# Side-chain changes in a minibinder designed against CheW

## The starting design on its target

The starting design was an 88-residue minibinder modelled against the purine-binding chemotaxis protein CheW from a Leptospiraceae bacterium.

Target sequence: MTRSQYLTFHLGSEDYGIEILNVKEIIQYSGVTNVPRTPDYVLGVINLRGNVVPVLDLLNLFGEDHIRQTKRTCIIIVEIEDAGEAMQAGLIVDEVDEVIGLGPDEIEKAPSFGSGTRTRFIKAMGKLGERFIILLDLTRIIAPDELHVFKDEGGGD

Starting binder sequence: EEVRVFIVPREPRVPLRLDSDPNTLVADYLAGADPDEFVERVKREAEKMNLSEENRRRVERRLREGLREFKREGGKGVLRFIILKIPR

Here is the predicted structure of the unmutated complex.
């Protein structure tokens, strides 16, 4: 069975993971350009080598207060393919940790507990020793409808 | 193969990491350490990854660039390098 690799990071009080193959770049947070008329969880945009990339505040998306920036705050640039086109977004996180491999025996189905806001973005739970890693569903987080504004208009209104 | 190098700031932690498997290497540079010695230790650990000569040179270049930038900005604490080998 093939192990999948995940980039792990700290966000709020929890540890999260995303599939490493979707990670294109990690940059240190240095600010965003605010864009009016975007959902609250869209912190703003950055210019990444000529491309306008939305930066998403995952804590806010999950129904919590906005992330608090520190010297360790990073933006994880992720990319998915939707209808044959690449979609990029930045995920602002408290601190990037490491890359881990998880096999099928170390991944459990997404739990049905908890509030519905965060749960809809969880793909599965990973176990690494005694730690639990919340594995996120990037497709649901950067869903095509929410990214069409940036793709069609080059970064919003 | 393709290689990706990520460079992230970290809180200082003990013990510092320098470990790998055939596809992944994590290395922590503590501010003030000898950068040449650090690069040589990372290169020795990366032998487990069996990288092409081109990718070995790319990794070394990224290490040295990251360390130079860290020093130029007056970096403190730990700089973590995460090196991935991705089959094409």
């Amino acid at each position: 069975m093939t192990r999948s690799q995940y980039l792990t990071f700290h966000l709020g009080s929890e540890d999260y993971g995303i599939e490493i193959l979707n990670v294109k770049e990690i940059i240190q947070y240095s600010g965003v350009t605010n864009v009016p008329r975007t959902p609250d969880y869209v912190l703003g945009v950055i210019n990444l080598r000529g491309n306008v990339v939305p930066v998403l505040d995952l804590l806010n998306l999950f129904g919590e207060d906005h992330i608090r920036q520190t010297k360790r705050t990073c933006i994880i640039i992720v990319e998915i393919e939707d209808a044959g086109e690449a979609m990029q977004a930045g995920l602002i996180v408290d601190e990037v940790d490491e890359v881990i491999g998880l096999g099928p025996d170390e991944i459990e189905k997404a739990p049905s507990f908890g509030s519905g806001t965060r749960t809809r973005f969880i793909k599965a739970m990973g176990k690494l020793g005694e730690r639990f890693i919340i594995l996120l569903d990037l497709t649901r987080i950067i869903a095509p409808d929410e990214l069409h504004v940036f793709k069609d208009e080059g970064g919003g209104d | 193969e393709e290689v990706r190098v990520f460079i992230v700031p970290r809180e200082p932690r003990v013990p510092l990491r320098l470990d790998s498997d055939p596809n992944t290497l994590v290395a922590d540079y503590l501010a003030g350490a000898d950068p040449d010695e650090f690069v040589e230790r990372v290169k020795r650990e990366a032998e487990k990854m069996n990288l092409s000569e081109e990718n070995r040179r790319r990794v070394e270049r990224r290490l040295r660039e990251g360390l130079r930038e860290f020093k130029r900005e007056g970096g403190k604490g730990v700089l973590r390098f995460i090196i991935l080998k991705i089959p094409r």

The binder's first strand made much of the contact. Its F6 lay against target V23, E25 and I26, its V8 against I26 and V96, and its P9 against R72. Binder R10, R17 and R80 formed salt bridges with the target's acidic E95, D97 and E98, while binder E11 paired with target R72. On the fourth strand, binder L84 and I86 met target I20 and L21.

All structures and effects here were computed, not measured, by comparing predicted interfaces. Each variant made one change to the binder and was judged against the running best.

## The first strand and the start of the third

I7K scored far below the starting design. Binder I7, in the first strand, had no persistent target contact, and the lysine variant could not be docked with confidence. Lost contacts do not explain this, but since strand side chains alternate in direction, I7 may have supported the binder's own fold.

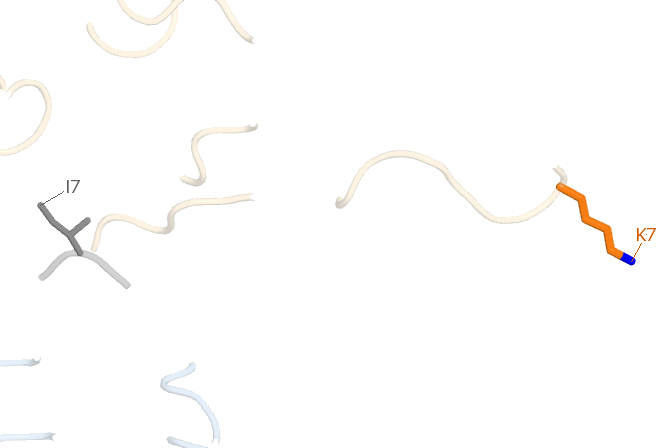
I7K laid onto the earlier pose, with the old side chain gray and the new one orange; target residues, blue in these close-ups, are too distant to appear. The close-ups each come from a single predicted structure, whose polar contacts are dashed; the description keeps to bonds found in a majority of the models.

T24Y ranked worse than the starting design. The threonine, in the third strand, had rested against target V99, whereas the tyrosine left the binder's placement uncertain. A large aromatic ring may not fit where a small branched side chain did.

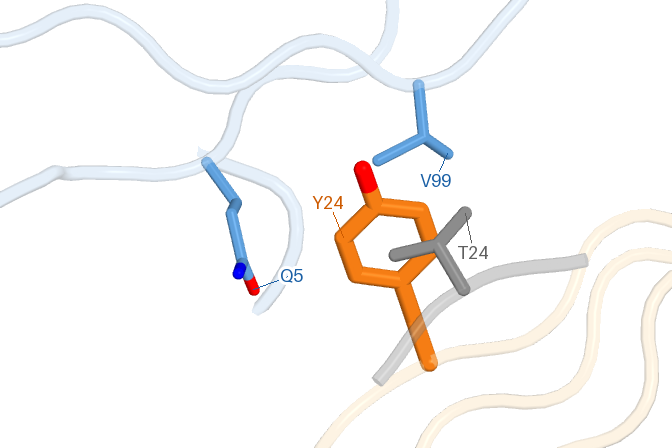
T24Y with target Q5 and V99.

N23A, in the adjoining loop, gave a poorer predicted binder. The asparagine had only grazed target Q5, yet with alanine no reliable pose emerged. So faint a contact suggests that the polar side chain mattered more for the loop's shape.

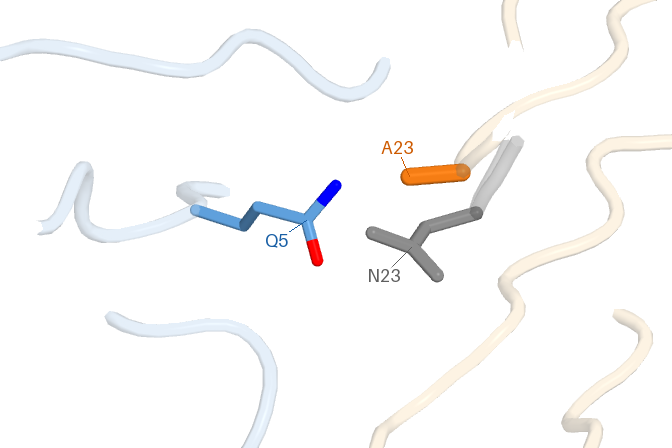
N23A with target Q5.

V8S was expected to be a far weaker binder. Valine had lain against target I26 and V96, and the serine variant had no dependable binding position. A small hydroxyl side chain would cover these hydrophobic residues poorly, and serine also favors a strand less than valine does.

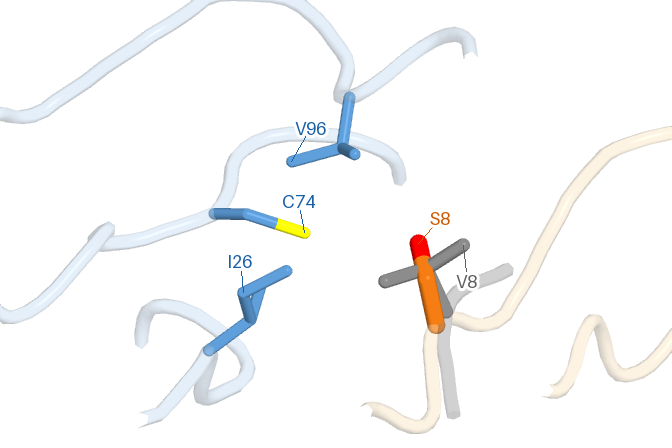
V8S with target I26, C74 and V96.

P9T, one position along, scored below the starting design. The proline ring had leaned on target R72, and with threonine the complex was not confidently modelled. Both the ring's compact surface and its restraint on the backbone may have been missed.

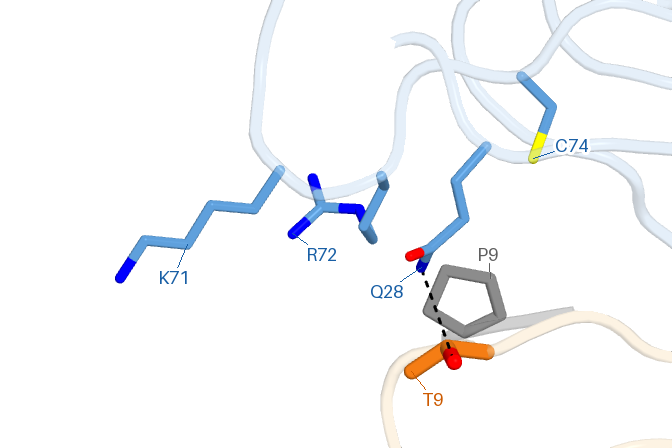
P9T with target Q28, K71, R72 and C74.

## Charged positions and loops

R80H ranked about level with the starting design, which remained the running best. Arginine, in the fourth strand, had formed a salt bridge with target D97 and a hydrogen bond to its backbone. The histidine variant adopted a different pose and bonded to the backbone of target K24, so the tie does not show that histidine could do the same job.

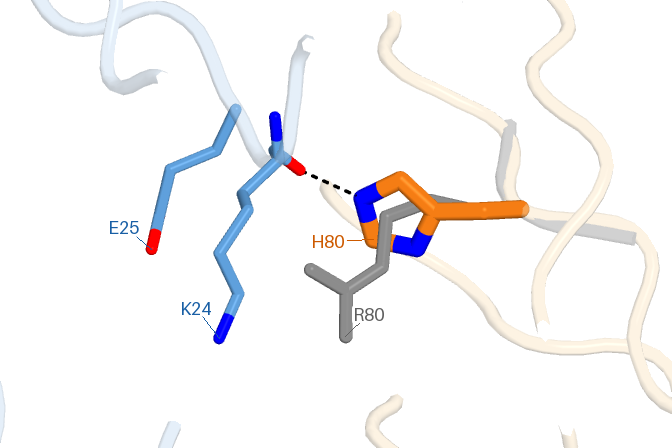
R80H with target K24 and E25, the old binder laid onto the new pose.

R4P was a far poorer predicted binder. Despite lying near the like charge of target K24, the arginine had hydrogen-bonded to the backbone of target V23. With proline, no trustworthy pose was found. Proline lacks both a long polar side chain and an amide hydrogen, and it probably distorted the first strand.

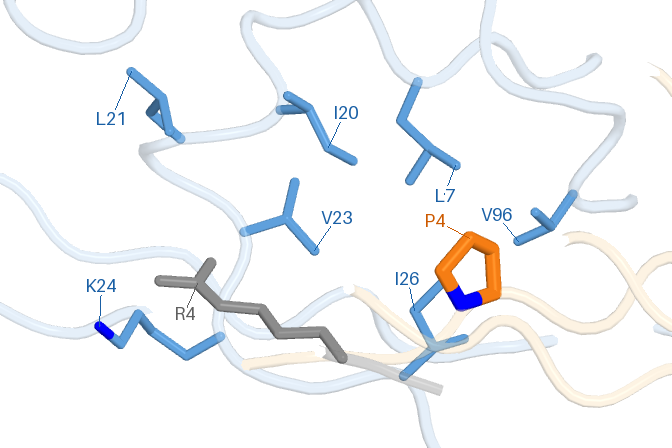
R4P laid onto the earlier pose, with nearby target residues including I20, V23 and K24.

K76E scored above the starting design and became the running best. Neither lysine nor glutamate at this loop position held a steady contact with the target, although binder P9 now also reached target Q28. The reversed charge may have suited the target's basic K71 and R72, but the contacts of this variant did not establish that.

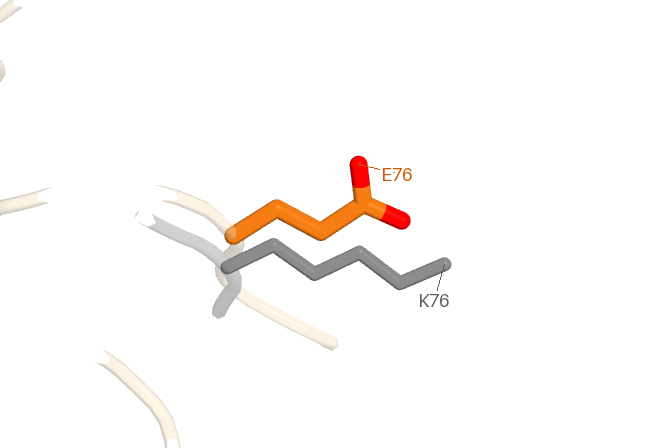
K76E, with no target residue near enough to be drawn.

N23D, added to K76E, ranked better again and was carried forward. In the running best the asparagine had no lasting target contact, and the aspartate just brushed target Q5. That hardly accounts for the gain. Unlike alanine, both residues can hydrogen-bond to nearby backbone in a turn, and aspartate may have steadied this loop more effectively.

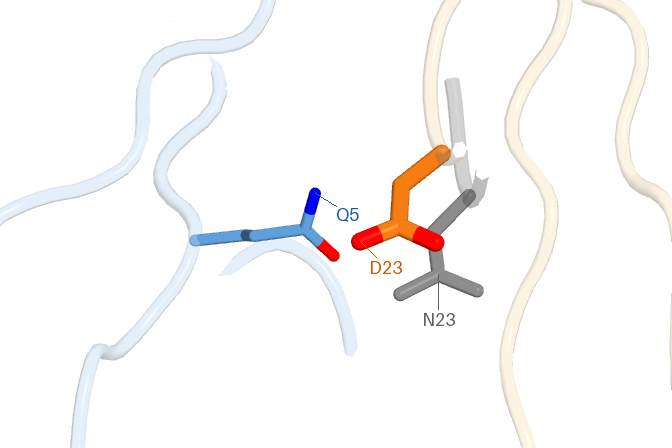
N23D with target Q5.

## The sheet and its connecting loop

L84M scored far below the running best, which now held K76E and N23D. Leucine, in the fourth strand, had touched target I20, while methionine touched both I20 and V99. Reaching more residues was therefore no guarantee of a better fit, perhaps because the long, flexible side chain crowded the site.

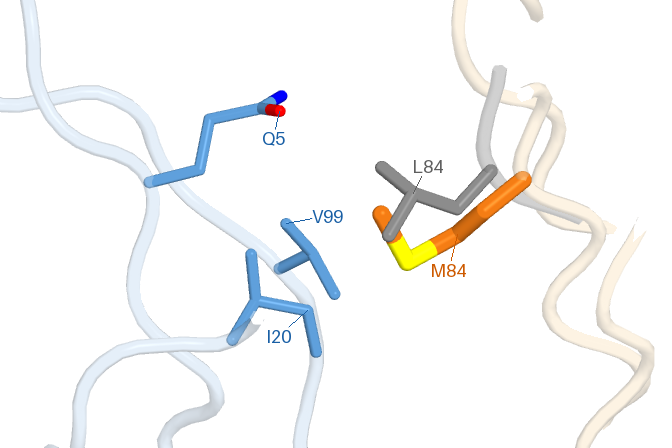
L84M with target Q5, I20 and V99.

D19V was expected to be a weaker binder than the running best. This second-strand position made no regular contact with the target as either aspartate or valine, so the interface contacts offer no explanation.

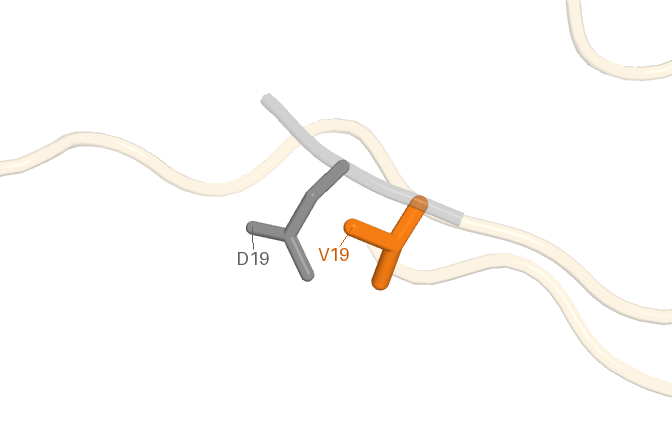
D19V, with no target residue within drawing range.

D23L ranked far worse. The light touch on target Q5 disappeared and the pose shifted. Binder V8 lost target C74, P9 lost target R72, and R10 lost its salt bridge with target E95. Together with the alanine result, this suggests that the loop needed a short polar residue to keep the binder well seated.

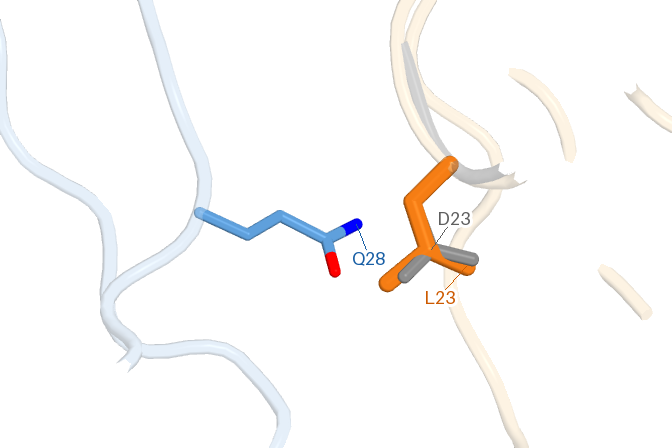
D23L with target Q28, the old binder laid onto the new pose.

R10Q gave a far poorer predicted binder. The arginine had lain along target E95, formed salt bridges with E95 and D97, and hydrogen-bonded to the backbone of V96. The glutamine variant could not be placed reliably. Glutamine can donate hydrogen bonds, but it is shorter and neutral, which probably left it unable to span the two acidic groups.

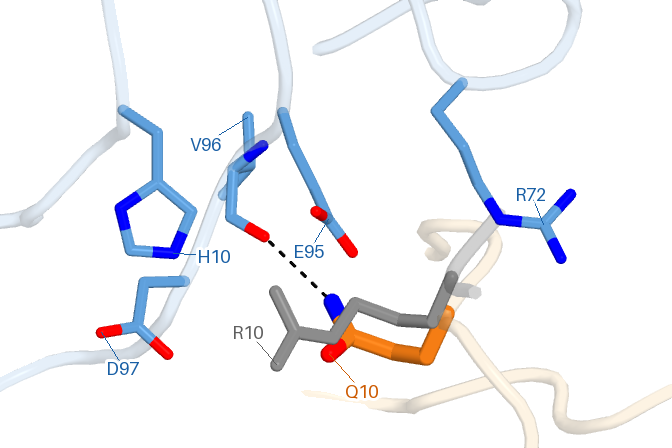
R10Q with target H10, R72, E95, V96 and D97.

R80N scored far below the running best. Asparagine lost both links to target D97 and made no stable replacement. Binder I82 gained a contact with target V99, but V8 and P9 lost target C74, and P9 also lost R72. Arginine seems to have anchored this pose, and asparagine, unlike histidine earlier, found no alternative partner.

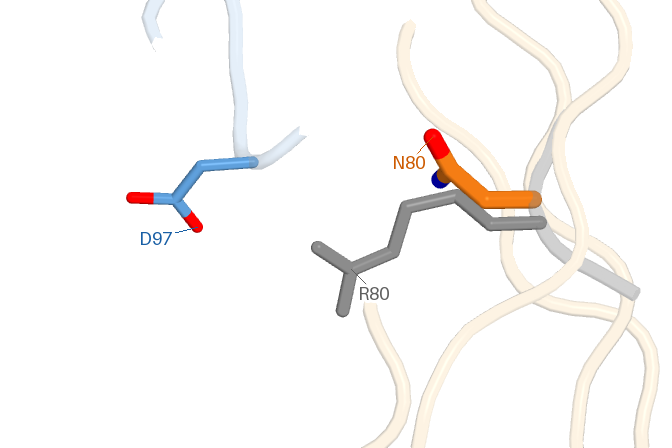
R80N with target D97.

P9H also ranked far worse. By this stage the proline nestled against target Q28, R72 and C74. Histidine kept only Q28, adding a hydrogen bond to it, and binder T24 gained a hydrogen bond to target Q5. As with threonine, a polar side chain apparently could not make up for the proline ring's close fit.

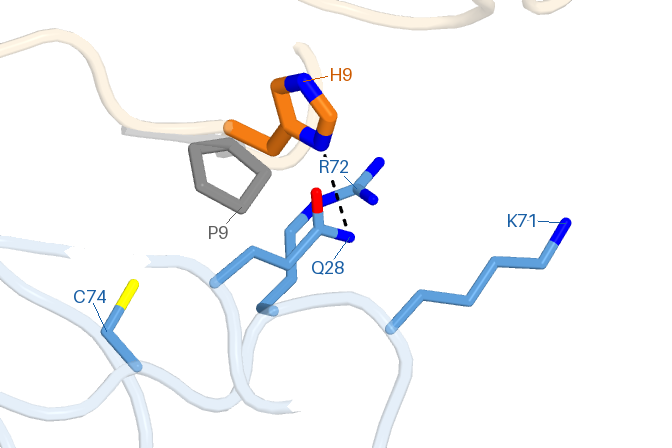
P9H with target Q28, K71, R72 and C74.

## The fourth and second strands

L84V was expected to be a far stronger binder and became the running best. Leucine's contact with target I20 gave way to a valine contact with target V99, which binder I82 now reached as well. Methionine had also touched V99, so that contact alone cannot explain the gain. More plausibly, the short, strand-favoring valine let the fourth strand settle closer to the target.

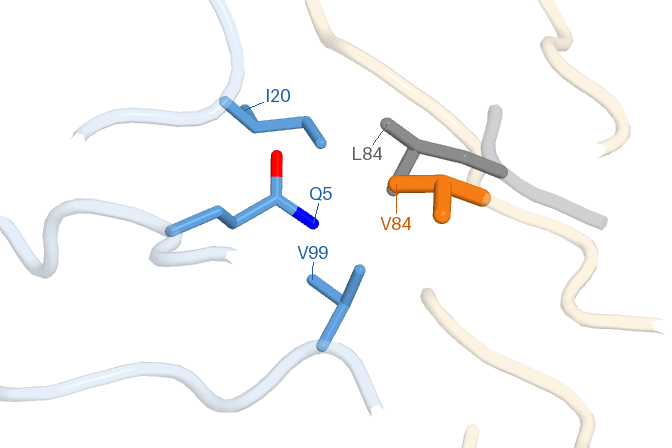
L84V with target Q5, I20 and V99.

R17F scored far below this new running best. Arginine had reached from the second strand to form a salt bridge with target E98, whereas phenylalanine made no consistent contact. Binder I86 picked up target L21, but that apparently did not offset the lost charge pair.

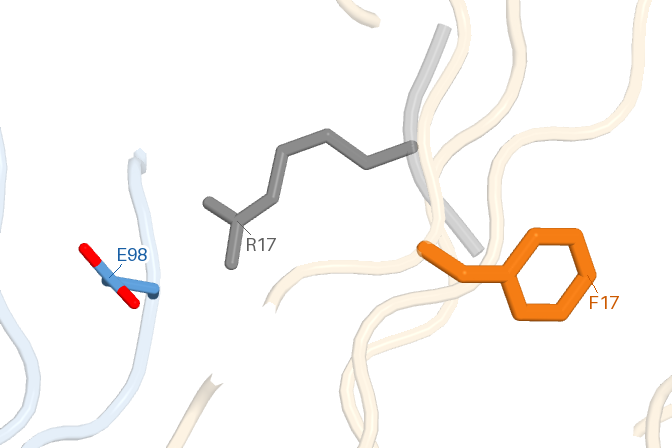
R17F with target E98.

R17N likewise ranked far worse. It too lost the salt bridge with target E98, made no steady contact of its own, and brought binder I86 against target L21. Since an aromatic and a small polar residue fared alike, arginine's charge and reach were probably what counted.

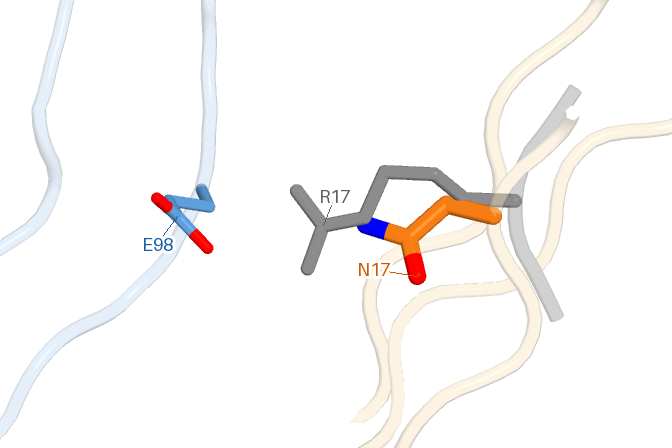
R17N with target E98.

## The assembled interface

The best design overall combined K76E, N23D and L84V. It ranked far better than the starting design, and its interface was confidently predicted.

Final binder sequence: EEVRVFIVPREPRVPLRLDSDPDTLVADYLAGADPDEFVERVKREAEKMNLSEENRRRVERRLREGLREFKREGGEGVLRFIIVKIPR

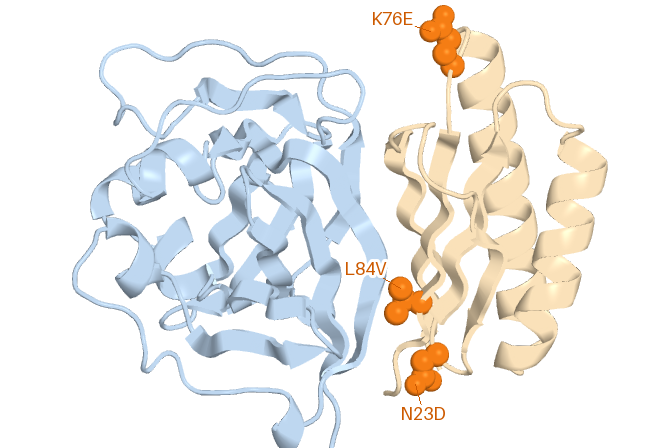
The final complex, with the target pale blue, the binder pale orange and the side chains that differ from the start as orange spheres.

In this model binder E76 formed a salt bridge with target K71, a pairing not seen when the change was introduced. Binder K85 made a backbone hydrogen bond with target Q5, and I86 lay against target I20.

For this target, the predictions favored a first strand that fitted the surface closely, with hydrophobic V8 against target I26, C74 and V96, and compact P9 against target Q28, R72 and C74. Binder F6 and E11 also contributed contacts but were never varied. The target's acidic E95, D97 and E98 called for long, positive side chains, supplied by binder R10, R17 and R80. Histidine at 80 was tolerated only in a different pose.

Near target V99, the predictions preferred small branched residues, threonine at binder position 24 and valine at 84. In the binder's loops they favored aspartate at 23 and glutamate at 76. They argued against proline at 4, polar replacements at 8 and 9, neutral residues at 10 and 17, nonpolar residues at 23 and bulk at 24 or 84. They also favored keeping binder I7 and D19, even though neither held a steady contact with the target.